The target is an MmcQ/YjbR family DNA-binding protein from Candidatus Saccharibacteria.

Target sequence: MSESEVRQLIAGYDGVVLDDRSTPELAIYSIKGQVMAVVHPGSQPVSIGLRCDPNLGELLRRQYESVSLESGLNKKRFINILLVGQLSDEEIKSQIRHAYEETNRLLTAGS

Starting nanobody, numbered sequentially along the chain: DVQLVESGGGLVQPGGSLRLSCAASESISIFDIIAWYRQGPGEQRELVAVILGTKTKIYADSVKGRFTISRDNAKNMVYLLMSNLRPEDTAVYYCNRINKGPWGQGTQVTVSS

Computed backbone of the complex, before any changes:
């Protein structure tokens, strides 16, 4: 998937906004102030950070070199994915949906 | 809301094989992340196998090479094929969409010599 396709998909989820904390080097997508996803424009290769269940994230990082910790965010709750890596477009879309669902779960549980 | 029902557990000897089934009450999206968990006596529930989409399969180290997760979207089924079973695999096994409770009743697997 391209950077623009990923950004369109993330922004298409209900309640997701491009967060005011964003910079040209870091596009932050949030739901009611809770960070769901980040996109690293201009990184080589292009990468995204996604909120992820900690146990799933650990398994993904062990299995795929193209999946790592998101160094700018809570390492227990976020993974980094190279868009031109080991995960297919279908699998990246699954992780984006998971990030949306996890972010909403935290908002519901925390309220 | 999708309900997931586990079945196929039983008593098996060490080295044996068993296939667990997870039946969904309605269609599951290919973007749902489906997992098998297990919980031994007095232990916390642990994630043992995950299927992403239709073909990507991820395993805990403790079961890698012995367990296989698979998915049949036409039948709304997810399976866990367990081979070379060991006594430490004894647990109640659950399938679920990652962290989406509620949990089903599970299916008991007992590996006993």

All structures and binding effects described here are predicted by computation, and none has been measured.

What does I33->N/T54->A, spanning the nanobody's CDR1 and CDR2, do to the starting design?

Prediction: The mutant is a poorer predicted binder and is set aside. Binder I33 rests against target L56, S94 and H98, which the polar asparagine only grazes. Binder T54 makes two hydrogen bonds to target E90, and alanine keeps neither. Either loss could explain the result.

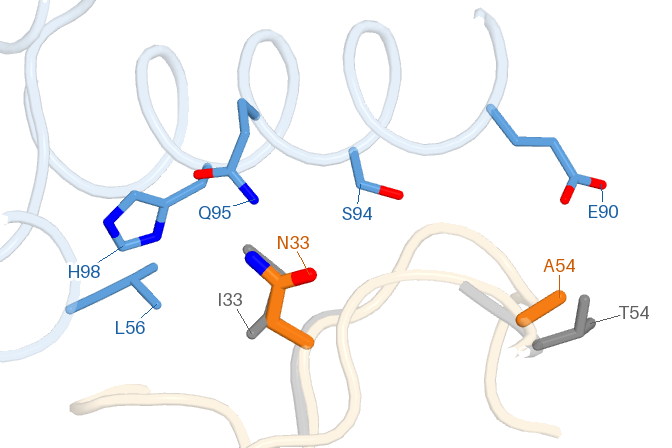
I33->N/T54->A near target L56, E90, S94 and H98, with old side chains gray, new ones orange and target residues blue. Here and below, any dashes link polar atoms that lie close in one sampled model; the discussion ignores those that don't recur across predictions.

How does K55->R in CDR2 compare with the working design, still the starting sequence?

Prediction: Predicted affinity is about the same, so lysine stays. It only brushes target E91, and arginine finds no lasting partner here, leaving little to gain or lose.

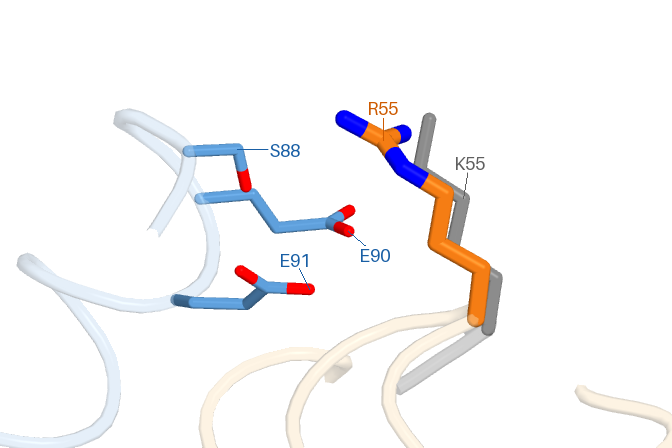
K55->R beside target S88, E90 and E91.

What happens with I98->K in CDR3?

Prediction: Predicted affinity falls sharply, and the mutation is dropped. Binder I98 lies against target D53 and H98. Lysine might seem a match for the aspartate, but the mutant cannot be placed reliably on the target. The site probably suits a compact nonpolar group better than a long, charged one.

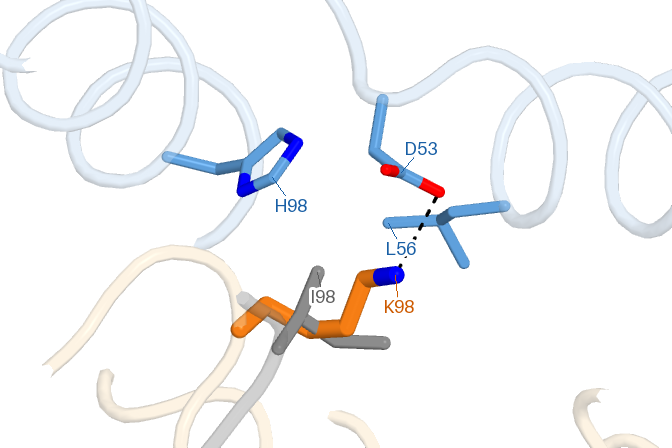
I98->K with target D53, L56 and H98.

How does the CDR1 and CDR2 pair F31->L/G53->K fare?

Prediction: This is a far poorer predicted binder, and neither mutation is kept. Binder F31 covers target E90, K93 and S94, while G53 just reaches E90 and S94. No dependable complex emerges for the mutant. Lysine may crowd a spot that fits glycine, though the two changes cannot be separated here.

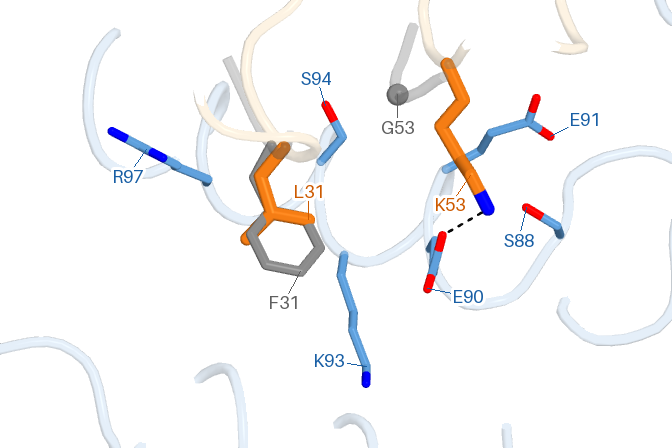
F31->L/G53->K near target E90, K93, S94 and R97.

What follows from D32->S in CDR1 together with L52->R/T56->H in CDR2?

Prediction: Predicted affinity drops steeply, leaving the working design as it was. Binder D32 forms a salt bridge with target R97, L52 lightly meets target L60, E91, S94 and Q95, and T56 lies against target Y64 and hydrogen-bonds to E91. The mutant's placement is uncertain. Losing the salt bridge, burying arginine or fitting in histidine could each be responsible.

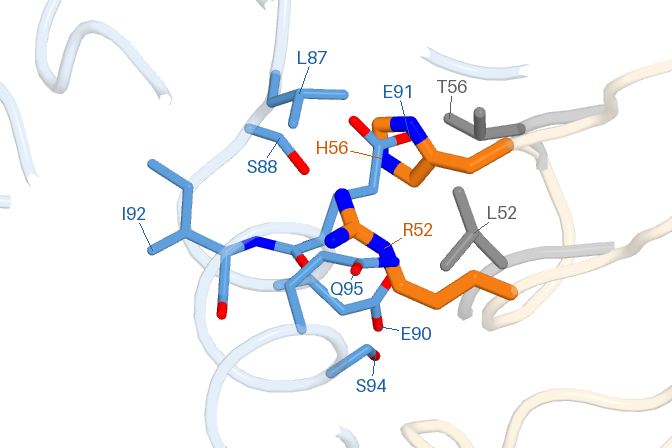
L52->R/T56->H overlaid on the working design's complex, near target L87, E91, S94 and Q95.

What is the effect of I30->L/G53->P, in CDR1 and CDR2?

Prediction: The result is a much poorer predicted binder, which is discarded. Binder I30 and G53 both border target E90, and the mutant has no trustworthy bound arrangement. Both replacements of G53 accompany large losses, hinting that the loop needs glycine's small size or flexibility, although each comes with a second mutation.

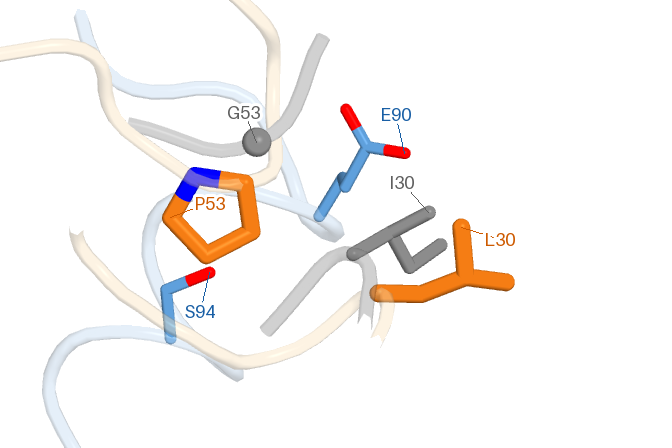
I30->L/G53->P overlaid on the working design's complex, by target E90 and S94.

Does F31->H in CDR1 change anything?

Prediction: Predicted affinity hardly moves, and phenylalanine remains. Of its target partners E90, K93 and S94, histidine keeps only K93, and binder I30 and T54 lose their hold on E90. The contacts do not explain the even result, but these particular ones appear dispensable.

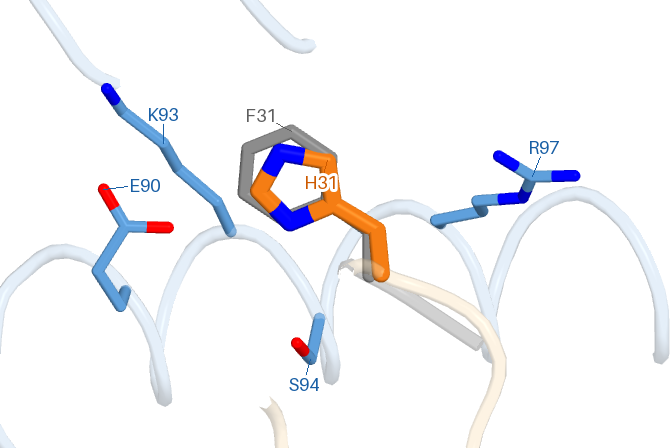
F31->H facing target E90, K93, S94 and R97.

What about one mutation in each CDR, F31->L/I58->V/I98->V?

Prediction: Predicted affinity rises, and this mutant becomes the working design. Binder L31 keeps target K93 and S94 and exchanges E90 for R97. V58 retains target L59, L60 and Q63 and adds Y64, while V98 preserves the contacts with target D53 and H98. Nearby, binder K57 and Y59 gain backbone hydrogen bonds to target Y64 and Q63, although some contact with E90 is lost.

Smaller nonpolar side chains may let the loops settle more comfortably, but no single mutation can take the credit. Leucine's acceptance at 31 does point toward G53->K as the trouble in the earlier pair.

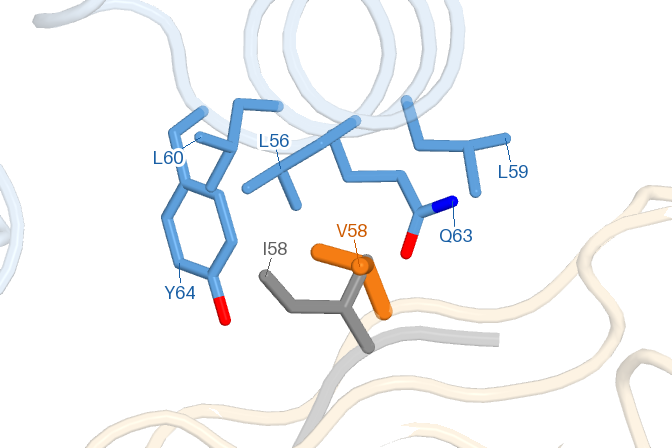
I58->V among target L56, L59, L60, Q63 and Y64.

How does the working design respond to T56->D in CDR2?

Prediction: It becomes a poorer predicted binder, so threonine stays. Binder T56 touches target Y64 and makes two hydrogen bonds to E91. Aspartate loses the bonds and the tyrosine contact, and brings its negative charge close to E91. Repulsion is a likely cause, and may also be why binder V58 slips away from target L60.

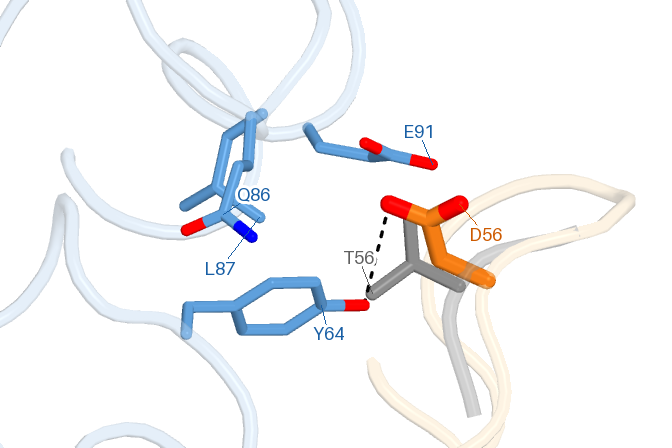
T56->D next to target Y64, L87 and E91.

And how does it respond to T56->I?

Prediction: This mutant is a better predicted binder and takes over as the working design. Isoleucine gives up threonine's side-chain hydrogen bond to target E91 but keeps the backbone one, still lies against Y64 and E91, and now reaches L87. Nonpolar contact between the target's tyrosine and leucine seems worth more than the lost bond.

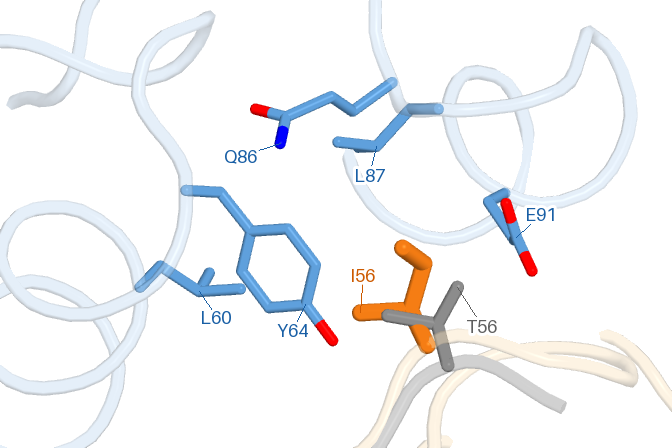
T56->I with target L60, Y64, L87 and E91.

What does the CDR2 pair L52->I/V58->L do?

Prediction: Predicted affinity rises, and both mutations are carried forward. Binder position 52 moves its contact from target Q95 to L60 and E91. L58 keeps target L59, L60 and Q63 but lets go of Y64. Backbone hydrogen bonds from binder I56 and Y59 disappear, and that from K57 switches from target Y64 to Q63. A closer nonpolar fit around target L60 may outweigh these losses, though each mutation's share is unknown.

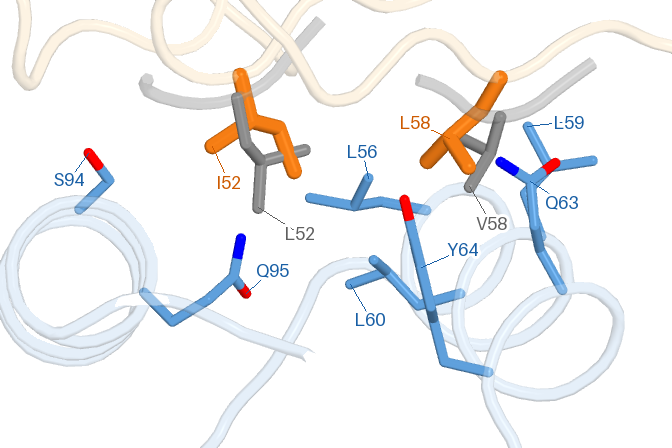
L52->I/V58->L around target L59, L60, Q63, Y64 and Q95.

Does N99->G in CDR3 make a difference?

Prediction: Predicted affinity is essentially unchanged, and the mutation is not adopted. Binder N99 hydrogen-bonds to target D53, whereas glycine only skims target E102 and R105. That bond apparently contributes little overall.

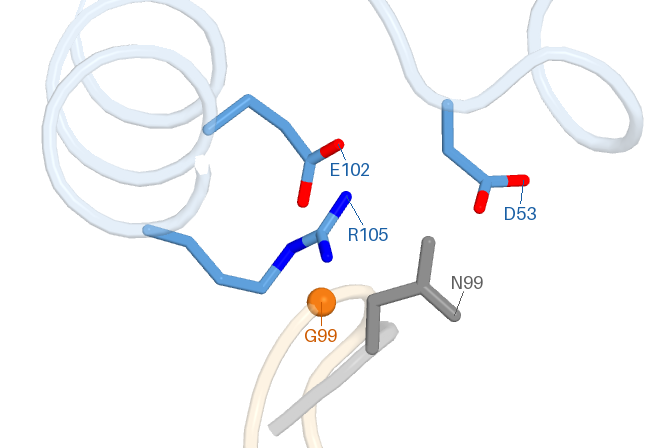
N99->G near target D53, E102 and R105.

Where does D32->T/I56->N, in CDR1 and CDR2, leave the design?

Prediction: It is a far poorer predicted binder, so both mutations are rejected. Threonine reduces the salt bridge with target R97 to a hydrogen bond. Asparagine hydrogen-bonds to target Y64 and E91 but loses L87, and binder I52 parts from target L60. The new polar bonds probably cannot repay the lost charge pair and nonpolar contact, though which loss matters more is unresolved.

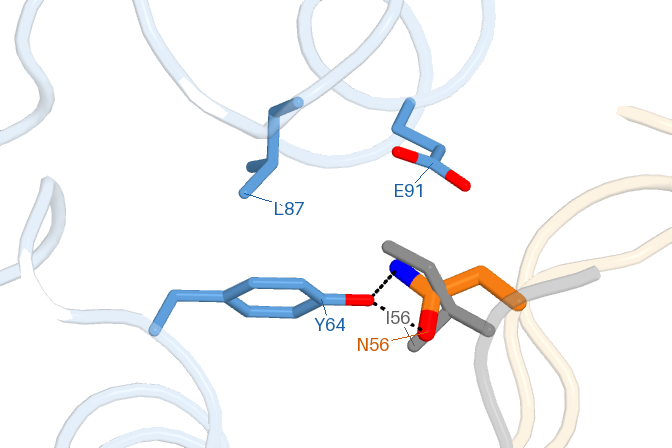
I56->N alongside target Y64, L87 and E91.

What happens when two earlier mutations are combined as K55->R/N99->G?

Prediction: Predicted affinity rises, making this the new working design. Where lysine only brushes target E91, binder R55 forms a salt bridge with it and a hydrogen bond to the backbone of target Q86. G99 again gives up the bond to target D53.

Since N99->G alone makes no difference on this same background, arginine is the likely source of the gain. It does nothing for the starting design, so it probably depends on the intervening CDR2 changes or on being paired with G99.

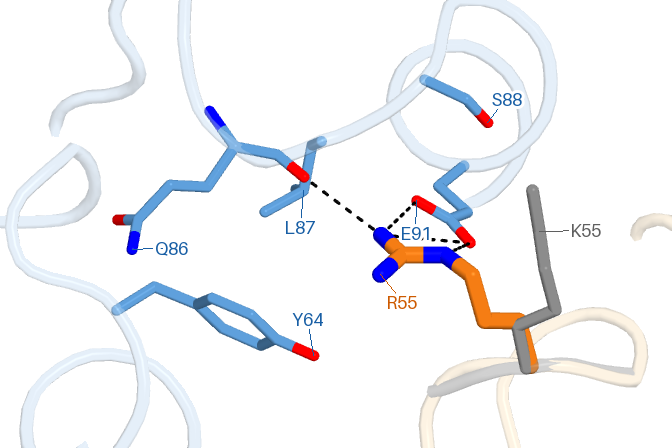
K55->R with target Q86, L87, S88 and E91.

What does R55->H in CDR2 do?

Prediction: Predicted affinity falls, and arginine is retained. Histidine, shorter and mostly uncharged, loses both the salt bridge to target E91 and the bond to the Q86 backbone. This supports the idea that arginine's reach and charge matter in the remodelled loop.

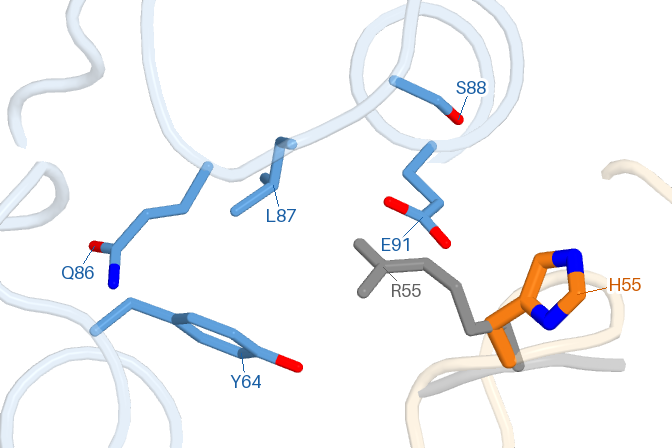
R55->H near target Q86, L87 and E91.

How does K57->R/K100->A, in CDR2 and CDR3, compare?

Prediction: The two are comparable predicted binders, and the working design stands. Either residue at binder position 57 makes only faint contact with target Q63. Alanine removes K100's salt bridge to target E101, but the binder's own R97 forms one instead, which may compensate.

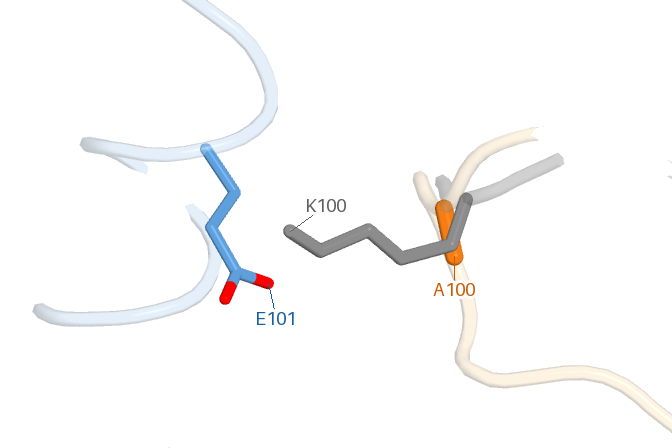
K100->A opposite target E101.

What comes of S29->R/I56->L, in CDR1 and CDR2?

Prediction: Predicted affinity falls a long way, and neither mutation is kept. Binder S29 hydrogen-bonds to target R97, whereas arginine sets one positive charge beside another. L56 meets the same target residues as isoleucine, Y64, L87 and E91, although binder I52 loses target L60. Repulsion is the more obvious suspect, but leucine's different shape may also contribute.

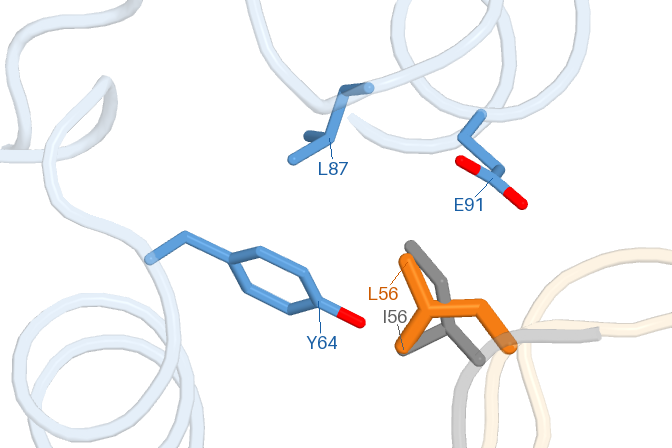
I56->L against target Y64, L87 and E91.

How does the isomer swap I33->L in CDR1 fare?

Prediction: Leucine makes a poorer predicted binder, so isoleucine stays. It keeps target S94 and H98 but no longer reaches L56, and binder I52 loses contact with target L60 and E91. With size and polarity alike, the difference probably lies in where the side chain branches.

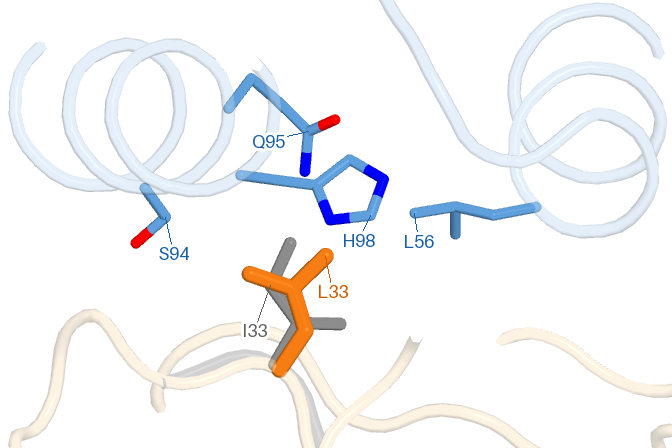
I33->L among target L56, S94, Q95 and H98.

What is the effect of L31->N/I33->E in CDR1 with R55->F in CDR2?

Prediction: Predicted affinity drops heavily, and the mutant is set aside. It has no credible placement on the target, so the reasons must be inferred from what is replaced. Binder L31 lies along target K93, S94 and R97, I33 meets target L56, and R55 pairs with target E91. Two nonpolar side chains turn polar or charged and a salt bridge becomes impossible, any of which could be costly.

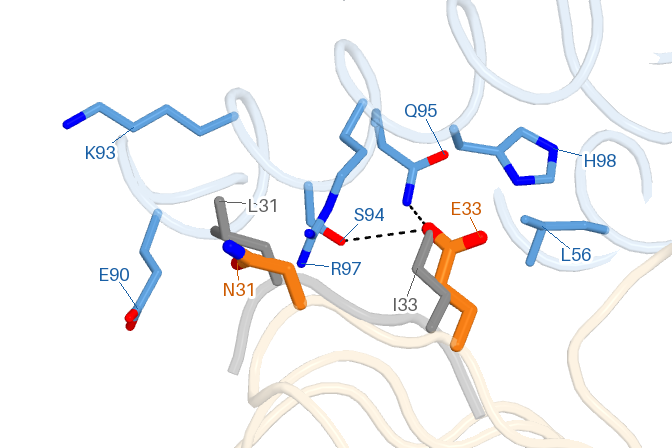
L31->N/I33->E near target L56, K93, S94, R97 and H98.

The best design overall is the working design reached with K55->R/N99->G. It is a far better predicted binder than the start, has a confidently modelled interface, and carries F31->L/L52->I/K55->R/T56->I/I58->L/I98->V/N99->G.

Final sequence: DVQLVESGGGLVQPGGSLRLSCAASESISILDIIAWYRQGPGEQRELVAVIIGTRIKLYADSVKGRFTISRDNAKNMVYLLMSNLRPEDTAVYYCNRVGKGPWGQGTQVTVSS

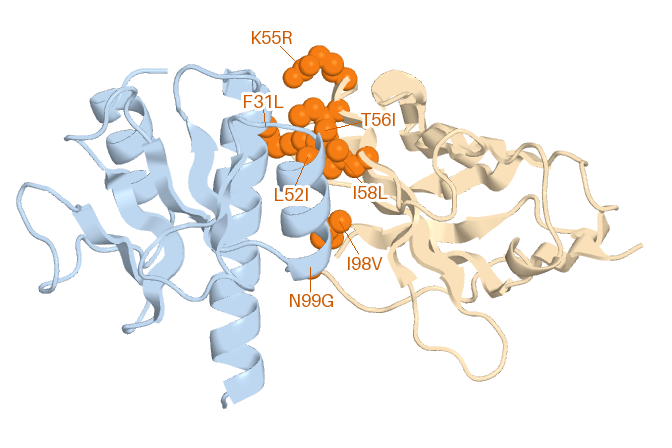
The whole final complex, with the target pale blue, the binder pale orange and side chains that differ from the start shown as orange spheres.

The predictions favor a binder that covers this largely helical site with well-fitted aliphatic side chains. Binder I33 meets target L56, S94 and H98, and even leucine serves less well there. I52 and L58 gather around target L60, I56 spans target Y64 and L87, and framework L47 and CDR2 V50 cover target L59 and L56. Binder L31 lies along target K93 to R97, and compact V98 sits against target D53 and H98.

Around this core, the predictions favor complementary polar groups: binder R55 reaching target E91 and the Q86 backbone, and binder S29 and D32 facing target R97. Binder D61 also pairs with target R62, though it is never varied. The polar side chains of binder N99 and K100 appear replaceable.

The clearest things to avoid are an acid at binder position 56, lysine at 98, histidine at 55 and leucine at 33. Mutants with several changes also argue, less directly, against polar residues at 33, a positive charge at 29, removing the acid at 32 and replacing G53.